# Editing an antibody Fv against a START-like domain protein

The target is a START-like domain-containing protein from Bacteroidota.

Target sequence: MKKSKIKIEYPLNNASLTILWNSIGTQYGLSEWFADEVTVDDTTYTFRWDDWEQEARLLHLRQNSYIRFQWEEDKGTDAYFEIKIVTSELTRELVLQVTDYAGPEEGDEVILLWNKSVEKLRRLTGM

Starting Fv, with its heavy chain (HC) and light chain (LC) each numbered sequentially: VH: EVQLVQSGAEVKKPGASVKVSCKASGYTFTDHWMHWVRQAPGQGLEWIGGIDPKDGETKYRQKFQGRVTMTADTSTSTVYMELSSLRSEDTAVYYCARAADKIGGVVADFLPAVWGQGTLVTVSS VL: DVQVTQSPSSLSASVGDRVTITCRSSQSLYVNPRVKALSWYLHKPGKAPQLLIYEASKRASGVPDRFSGSGSGTDFTLTISSLQPEDFATYYCMQNLNSTVTFGQGTKVEIK

Predicted complex (target, then binder):
């Protein structure tokens, strides 16, 4: 089944670019909110949740901007996930943009899972 | 070729203990969790627990906590499951099962995929 | 602990029939946005259980493509598109979230 792109925006309050980048763009930062543990070997990231591990390949990283991954199971497809920092033209606040891909009936659950992870990030960083 | 060979059938009386062995070959013994699953006559599959041979960490189903002990001997690549205070309802075929290999970049330590032949344990007066 | 409940408990079917078995979990089985901690097993008397489907929808190696799994969150389905003589067995769903393993009660598929 072909997966469809999902985009989610999370406005942040009083966010620091430096703190936010350290949270989304580093092994340590990701292990604080996105996964329980993160290990990195060259461009292969291994994310652990409890007794489950899942590998992703780092596709592209732009410091203070975004990090993009492809799950190993999605290799050879157009699917990826990305966490990106942008500035809202309306509010001038930082916004966290998440891009992911989901199957035809999975979109709402994927969004809910991202919402839970980002709420953890908000709590840890006060944003 | 991955193989799990279990010890032979056992007949026990209520109140006794039984220790079933599972000898592994064809892979690196310490790289995968080993699980134990049983099936009583006319009943479904029931997970008992598992052990990580790397460090001896165990996880047991709450129902068996206090009655089951799992151990691993890395020198012989063998896992043991000991069940004490046996009752007639413990009569079952007991299987060891190794966790799956990594598939598509995913590892699940609690996904039984390679199975032993089973060991019949009969508890009768 | 997470509970999983299968339906039906048993069914009778003929060779060539489409068979559908459902599994409902007491809580969501998502590990992360991609991975669901739900598997299906086949078990015949006198033989070891056999893994058919893992991560809700992925066929294990060597499993014929007439077996398919689907579902999300708490509701999952195993489908056999055209039942074959060798498919008479008891089928179990299994969850493996949070370092535990729970099998459903099983669905016995019998030939008419």
């Amino acid at each position: 089944m072909k997966k469809s792109k999902i985009k989610i925006e999370y406005p942040l309050n009083n966010a620091s670019l430096t703190i936010l980048w350290n949270s989304i763009g580093t092994q340590y930062g990701l292990s604080e909110w996105f996964a329980d543990e993160v290990t990195v070997d060259d461009t292969t990231y291994t994310f652990r949740w409890d007794d489950w591990e899942q590998e992703a390949r780092l596709l592209h990283l732009r410091q203070n901007s975004y990090i993009r991954f492809q799950w190993e199971e999605d290799k050879g497809t157009d699917a990826y996930f990305e966490i990106k920092i942008v500035t809202s033209e309306l509010t001038r606040e930082l916004v966290l943009q998440v891009t992911d891909y989901a199957g035809p009936e999975e979109g709402d659950e994927v969004i809910l899972l991202w919402n839970k992870s980002v709420e953890k990030l908000r709590r840890l960083t006060g944003m | 070729e991955v193989q799990l060979v279990q010890s032979g059938a056992e007949v026990k009386k209520p109140g006794a203990s039984v220790k079933v062995s599972c000898k592994a070959s064809g892979y690196t013994f310490t790289d995968h969790w080993m699980h134990w699953v049983r099936q009583a006559p006319g009943q479904g599959l029931e997970w008992i627990g598992g052990i990580d041979p790397k460090d001896g960490e165990t996880k047991y189903r709450q129902k068996f906590q206090g009655r089951v002990t799992m151990t691993a001997d890395t020198s012989t690549s063998t896992v043991y499951m000991e069940l004490s205070s046996l009752r007639s309802e413990d009569t079952a075929v007991y299987y060891c099962a190794r966790a799956a290999d990594k598939i598509g970049g995913v590892v699940a330590d609690f996904l039984p995929a390679v199975w032993g032949q089973g060991t019949l344990v009969t508890v009768s007066s | 602990d997470v509970q999983v409940t299968q339906s039906p408990s048993s069914l009778s079917a003929s060779v060539g029939d489409r068979v559908t078995i459902t599994c409902r979990s007491s809580q969501s089985l998502y590990v992360n946005p991609r991975v669901k901690a739900l598997s299906w097993y086949l078990h015949k008397p006198g033989k070891a259980p056999q893994l058919l489907i893992y991560e809700a929808s992925k066929r294990a190696s060597g499993v014929p493509d007439r077996f398919s799994g689907s579902g999300s969150g708490t509701d999952f389905t195993l489908t056999i598109s055209s039942l074959q003589p060798e498919d008479f067995a008891t089928y179990y769903c299994m969850q493996n979230l949070n370092s535990t393993v729970t099998f459903g009660q099983g669905t016995k598929v019998e030939i008419k």

All structures here are computed rather than measured, so every effect on binding is a prediction too.

## Step 1: LC A37L

Should LC A37L bind better or worse than the starting design? Far worse, by prediction. LC A37, in CDR-L1, rests against target W52, and with leucine there the Fv finds no reliable binding position. The space beside the tryptophan may only fit a small side chain. The starting design remains the current lead.

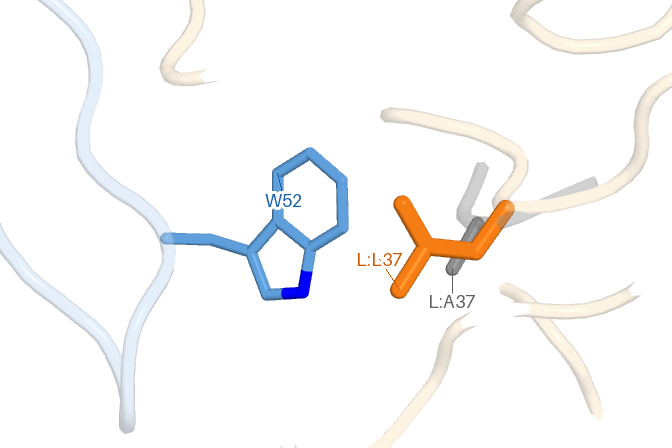
LC A37L beside target W52, with the old side chain in gray, the new one in orange and the target in blue. Here and below, any dashes link polar atoms that lie close in one sampled model; the text follows the consensus of the predictions, so the two can differ.

## Step 2: LC V35R

Any binding penalty from LC V35R? Yes, a large predicted one, and the edit is dropped. This CDR-L1 valine also touches target W52. Arginine replaces a compact hydrophobic group with a long, charged one, but the modelled complex is too uncertain to show what goes wrong.

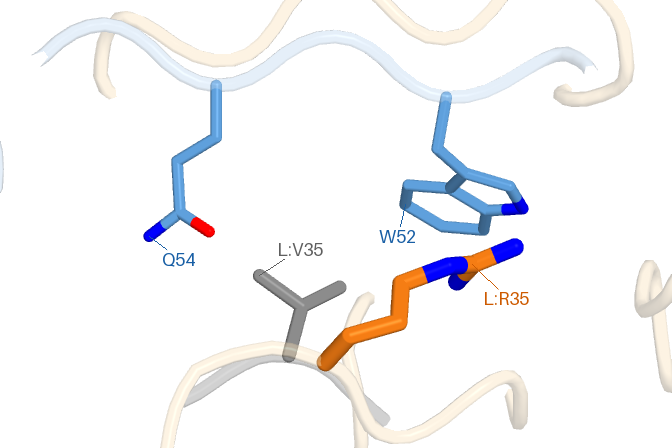
LC V35R laid onto the earlier design's pose, with target W52 and Q54.

## Step 3: HC K102N + HC F110H + LC E55M + LC S99N

Is HC K102N + HC F110H + LC E55M + LC S99N worse at binding than the current lead? Yes, it is predicted to be worse, and none of the edits is kept.

In CDR-H3 of the current lead, HC K102 forms a salt bridge with target E55, and HC F110 lies against target D51. LC E55, in CDR-L2, touches target W52 and sits near target E73. LC S99, in CDR-L3, hydrogen-bonds to target D50 and D51. The variant has no dependable pose. Asparagine cannot preserve the salt bridge, but the loss cannot be pinned on any one edit.

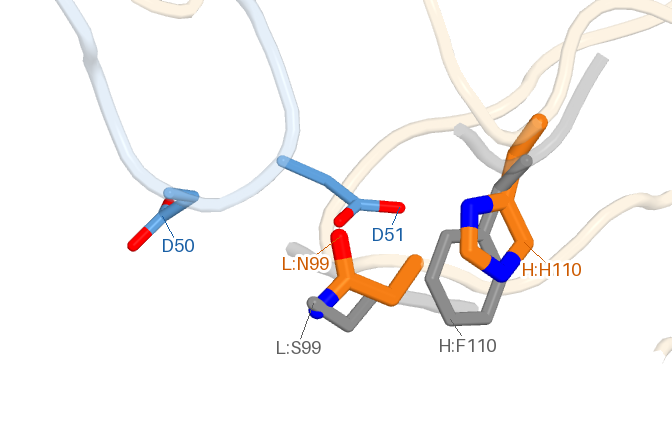
LC S99N and HC F110H with target D50 and D51.

## Step 4: LC K58E

Is binding better after LC K58E, or not? It is predicted to be far worse, so lysine stays. LC K58, in CDR-L2, makes a salt bridge with target E73. Reversing the charge probably turns attraction into repulsion, though no trustworthy complex emerges to confirm it.

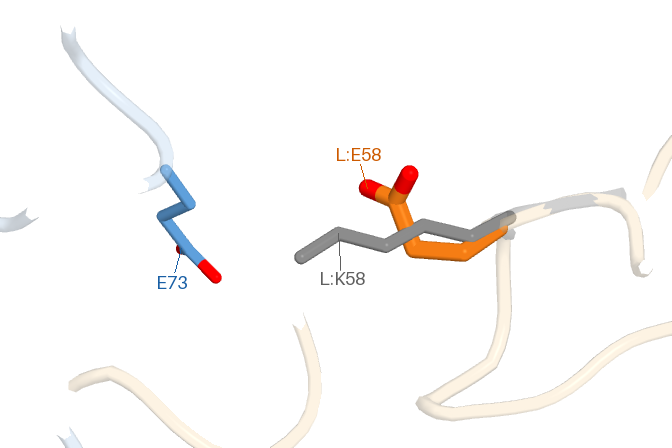
LC K58E laid onto the earlier design's pose, with target E73.

## Step 5: HC A108Y

Does HC A108Y raise affinity, reduce it or leave it alone? It sharply reduces predicted affinity and is set aside. HC A108, in CDR-H3, is another alanine against target W52, and the tyrosine variant fails to dock convincingly. As at LC 37, there seems to be little room for bulk.

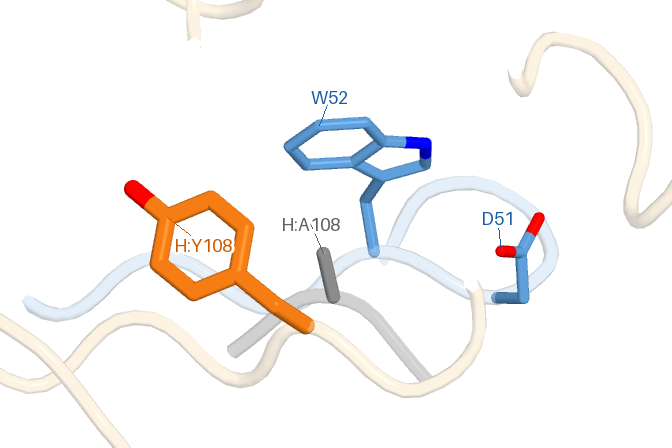
HC A108Y laid onto the earlier design's pose, with target D51 and W52.

## Step 6: HC D109Q

Compared with the current lead, does HC D109Q improve binding? Yes, predicted binding improves, and this becomes the current lead.

The CDR-H3 aspartate has a salt bridge with target R48 and a backbone hydrogen bond with target D51. Glutamine gives up the bridge but still bonds to D51, and HC F110 gains a backbone hydrogen bond to that residue. Farther off, LC P33 leaves target V110, and LC R34 loses its links to target D100 and Y101. These contacts do not readily explain a gain. Shedding a negative charge near target D50, D51 and E53 may outweigh the losses.

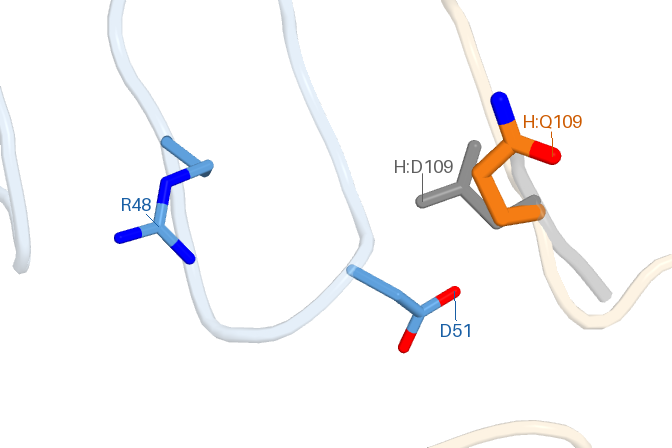
HC D109Q with target R48 and D51.

## Step 7: LC E55N

Should LC E55N bind better or worse than the current lead? It is expected to bind far worse, so glutamate stays. LC E55 sits close to the like-charged target E73, yet replacing it with neutral asparagine leaves the Fv without a settled position. The contacts do not explain why.

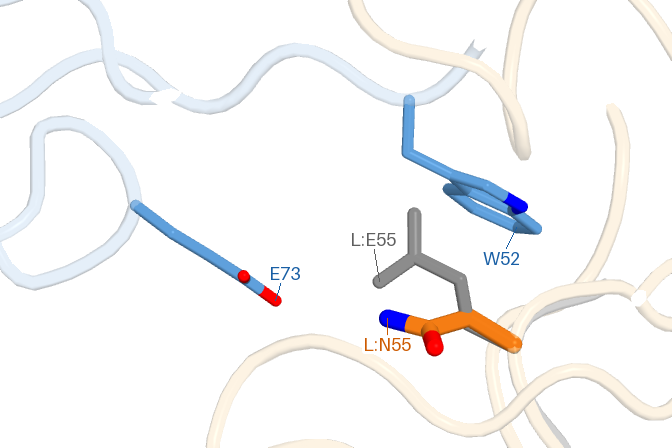
LC E55N laid onto the earlier design's pose, with target W52 and E73.

## Step 8: HC G105Y

Does HC G105Y carry a binding penalty? Yes, a penalty is predicted, and the edit is discarded. This CDR-H3 glycine pairs its backbone with that of target E55. Tyrosine reaches target Q54, E72 and E73 but loses that hydrogen bond. HC V106 also parts from target Q54, while HC Q109 and LC S99 lose backbone bonds to target D51. The ring appears to gain its contacts by displacing others.

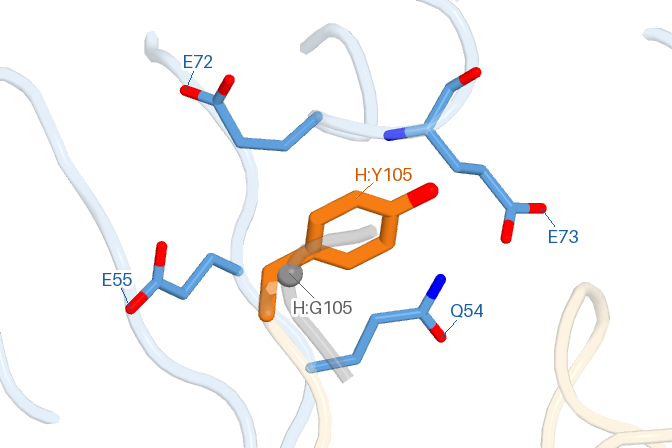
HC G105Y with target Q54, E55, E72 and E73.

## Step 9: LC V35R

Is LC V35R, now made alongside HC D109Q, worse at binding than the current lead? No, it is predicted to be better and is carried forward.

Arginine keeps valine's contact with target W52 and adds a salt bridge to target D51, a plausible benefit on this acidic surface. LC P33 gains contact with target W49. In exchange, LC V31 leaves target W52, and hydrogen bonds from HC Q109 to target D51 and from LC N32 to target Q54 disappear. Only HC D109Q separates this variant from the one in step 2, so the arginine's predicted effect depends on its background.

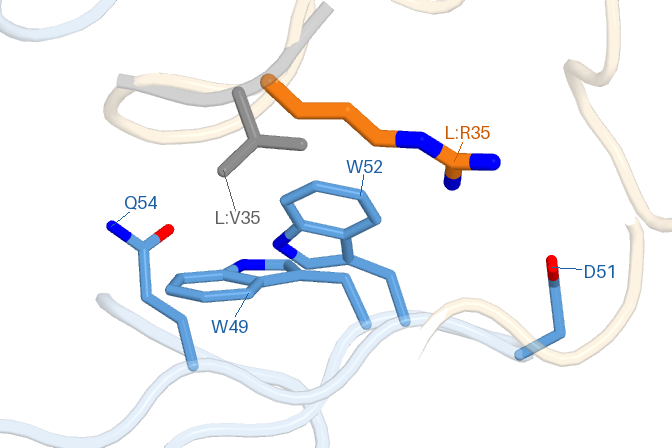
LC V35R with target W49, D51, W52 and Q54.

## Step 10: HC G105F

Is binding better after HC G105F, or not? No, modelled binding is worse, and glycine stays. Phenylalanine retains the backbone bond with target E55 and leans on target E55 and E72. However, HC G104 loses its backbone bond with target E73, and LC S99 loses a hydrogen bond to target D51. Both rings tried here cost hydrogen bonds elsewhere, suggesting that the loop needs glycine's small size or flexibility.

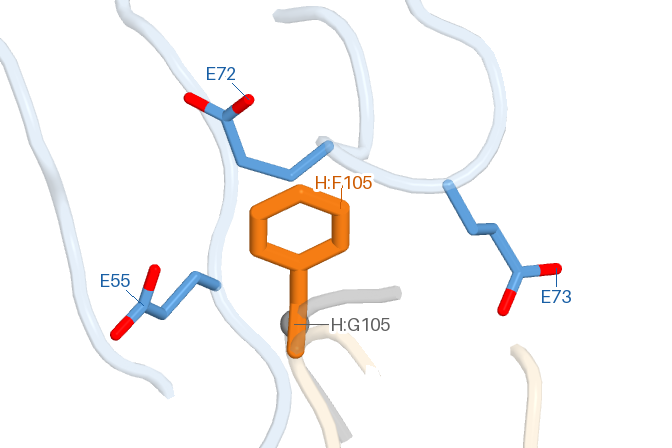
HC G105F with target E55, E72 and E73.

## Step 11: LC Y30F

Is LC Y30F affinity-enhancing, affinity-reducing or neutral? It is predicted to enhance affinity, and it joins the current lead. The CDR-L1 tyrosine lies along a target helix, touching E106, E109 and L113. Phenylalanine touches target E109, V110 and L113, while LC R35 loses its salt bridge to target D51. Without the hydroxyl, the ring may sit more comfortably on the helix's nonpolar patch.

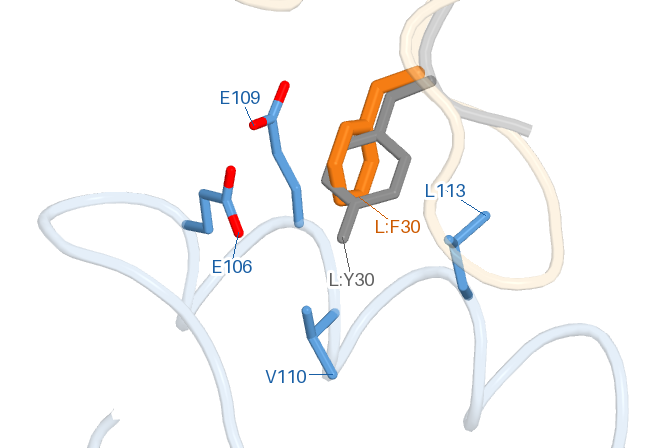
LC Y30F with target E106, E109, V110 and L113.

## Step 12: LC P33R

Does LC P33R improve on the current lead? No, predicted binding falls steeply, and proline is retained. This CDR-L1 residue nestles against target W49 and W71, whereas the arginine variant cannot be placed with any certainty. Proline probably supplies both a compact fit against the rings and a useful restraint on the loop.

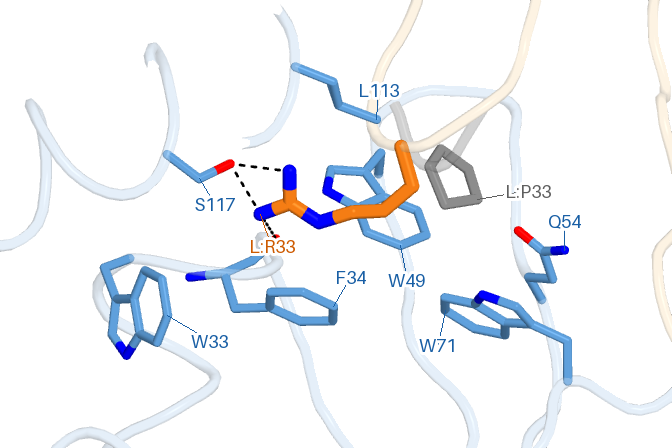
LC P33R with target W33, F34, W49, Q54, W71, L113 and S117.

## Step 13: LC F30I

Should LC F30I bind better or worse than the current lead? Worse, according to the prediction, so phenylalanine stays. Isoleucine still touches target E109 and L113 but no longer reaches V110. Hydrophobicity alone seems insufficient, and a flat ring may cover this helix better than a shorter, branched side chain.

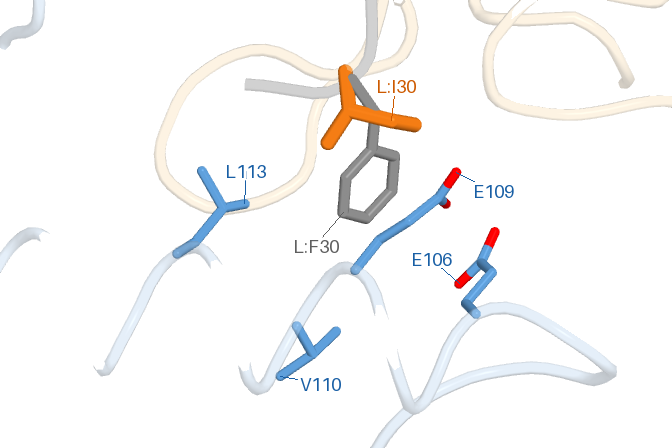
LC F30I with target E106, E109, V110 and L113.

## Step 14: HC E57K + HC G104D + HC Q109F + LC N32Q

Any binding penalty from HC E57K + HC G104D + HC Q109F + LC N32Q? None: the prediction is a gain, and all four edits are kept.

HC Q109 only grazes target D51, while phenylalanine spreads across target R48, D50, D51, W52 and E53 and makes a backbone bond with D51. In CDR-L1, LC Q32 keeps asparagine's contact with target W49 and adds a hydrogen bond to target S117. In CDR-H3, HC D104 preserves glycine's backbone bond with target E73 and also rests against that residue. HC 57, in CDR-H2, has no consistent contact before or after.

Elsewhere, LC N98 gains a backbone bond to target D51, LC R34 loses its salt bridge with target D74, and LC K36 stops packing against target E106. The broad phenylalanine contact is a tempting explanation, but no variant isolates it.

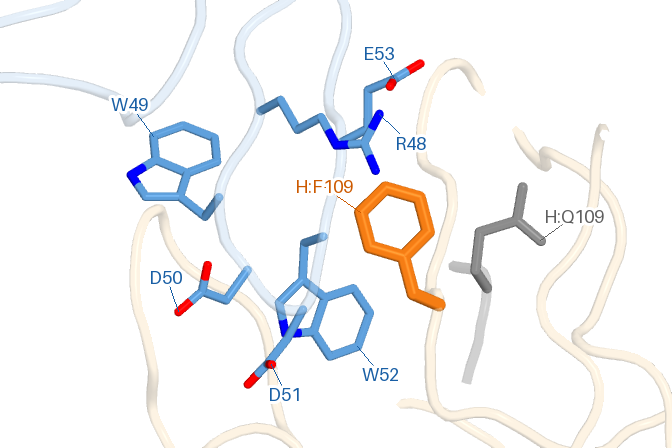
HC Q109F with target R48, W49, D50, D51, W52 and E53.

## Step 15: LC R35F

Is LC R35F worse at binding than the current lead? Yes, it is computed to be far worse and is rejected. By now LC R35 lies against target W52, hydrogen-bonds to target Q54 and forms a salt bridge with target E73. With phenylalanine, the Fv adopts a different pose in which the ring meets target L124. Arginine's polar interactions probably help hold the Fv in place.

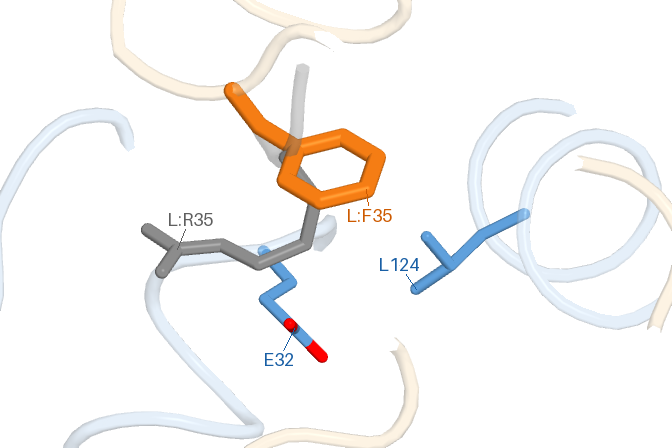
LC R35F with target E32 and L124, with the old binder laid onto the new pose.

## The resulting design

The best design is the one from step 14, predicted to bind far better than the start and with a confidently modelled interface. Relative to the start, it carries HC E57K + HC G104D + HC D109F + LC Y30F + LC N32Q + LC V35R.

Final sequence: VH: EVQLVQSGAEVKKPGASVKVSCKASGYTFTDHWMHWVRQAPGQGLEWIGGIDPKDGKTKYRQKFQGRVTMTADTSTSTVYMELSSLRSEDTAVYYCARAADKIDGVVAFFLPAVWGQGTLVTVSS VL: DVQVTQSPSSLSASVGDRVTITCRSSQSLFVQPRRKALSWYLHKPGKAPQLLIYEASKRASGVPDRFSGSGSGTDFTLTISSLQPEDFATYYCMQNLNSTVTFGQGTKVEIK

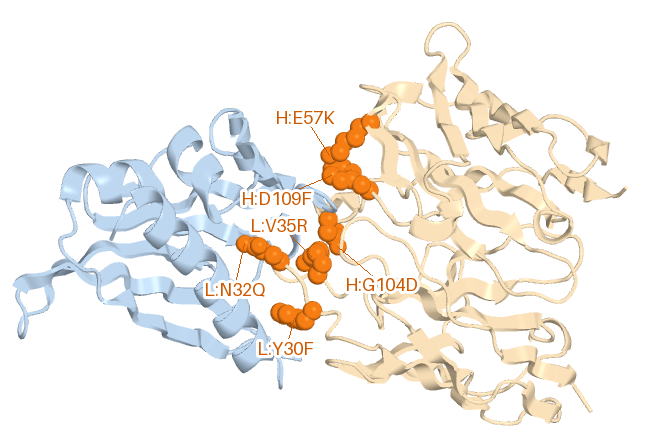
The whole final complex, with the target in pale blue, the binder in pale orange and side chains that differ from the start as orange spheres.

## What this target wants from a binder

The predictions favor a CDR-H3 that pairs its backbone with the target's: HC 104 with target E73, HC 105 with E55, HC 107 with E53 and HC 109 with D51. Glycine suits HC 105. At HC 109, neutral glutamine beats aspartate, and phenylalanine does well as part of a group of edits. Beside target W52, alanine is favored at both HC 108 and LC 37.

In CDR-L1, the predictions favor phenylalanine at LC 30 against the target helix and proline at LC 33 against target W49 and W71. Arginine suits LC 35, though here it helps only once HC D109 is replaced. Positive side chains meet the acidic surface throughout: HC K102 pairs with target E55, LC R34 with target D100, LC K36 with target E106, and LC R35 and LC K58 with target E73.

The predictions disfavor bulk at HC 105, HC 108 and LC 37, isoleucine at LC 30, arginine at LC 33, phenylalanine at LC 35 and charge reversal at LC 58. They also warn against removing every acid that faces this acidic target, since LC E55 fares better than the replacements tried.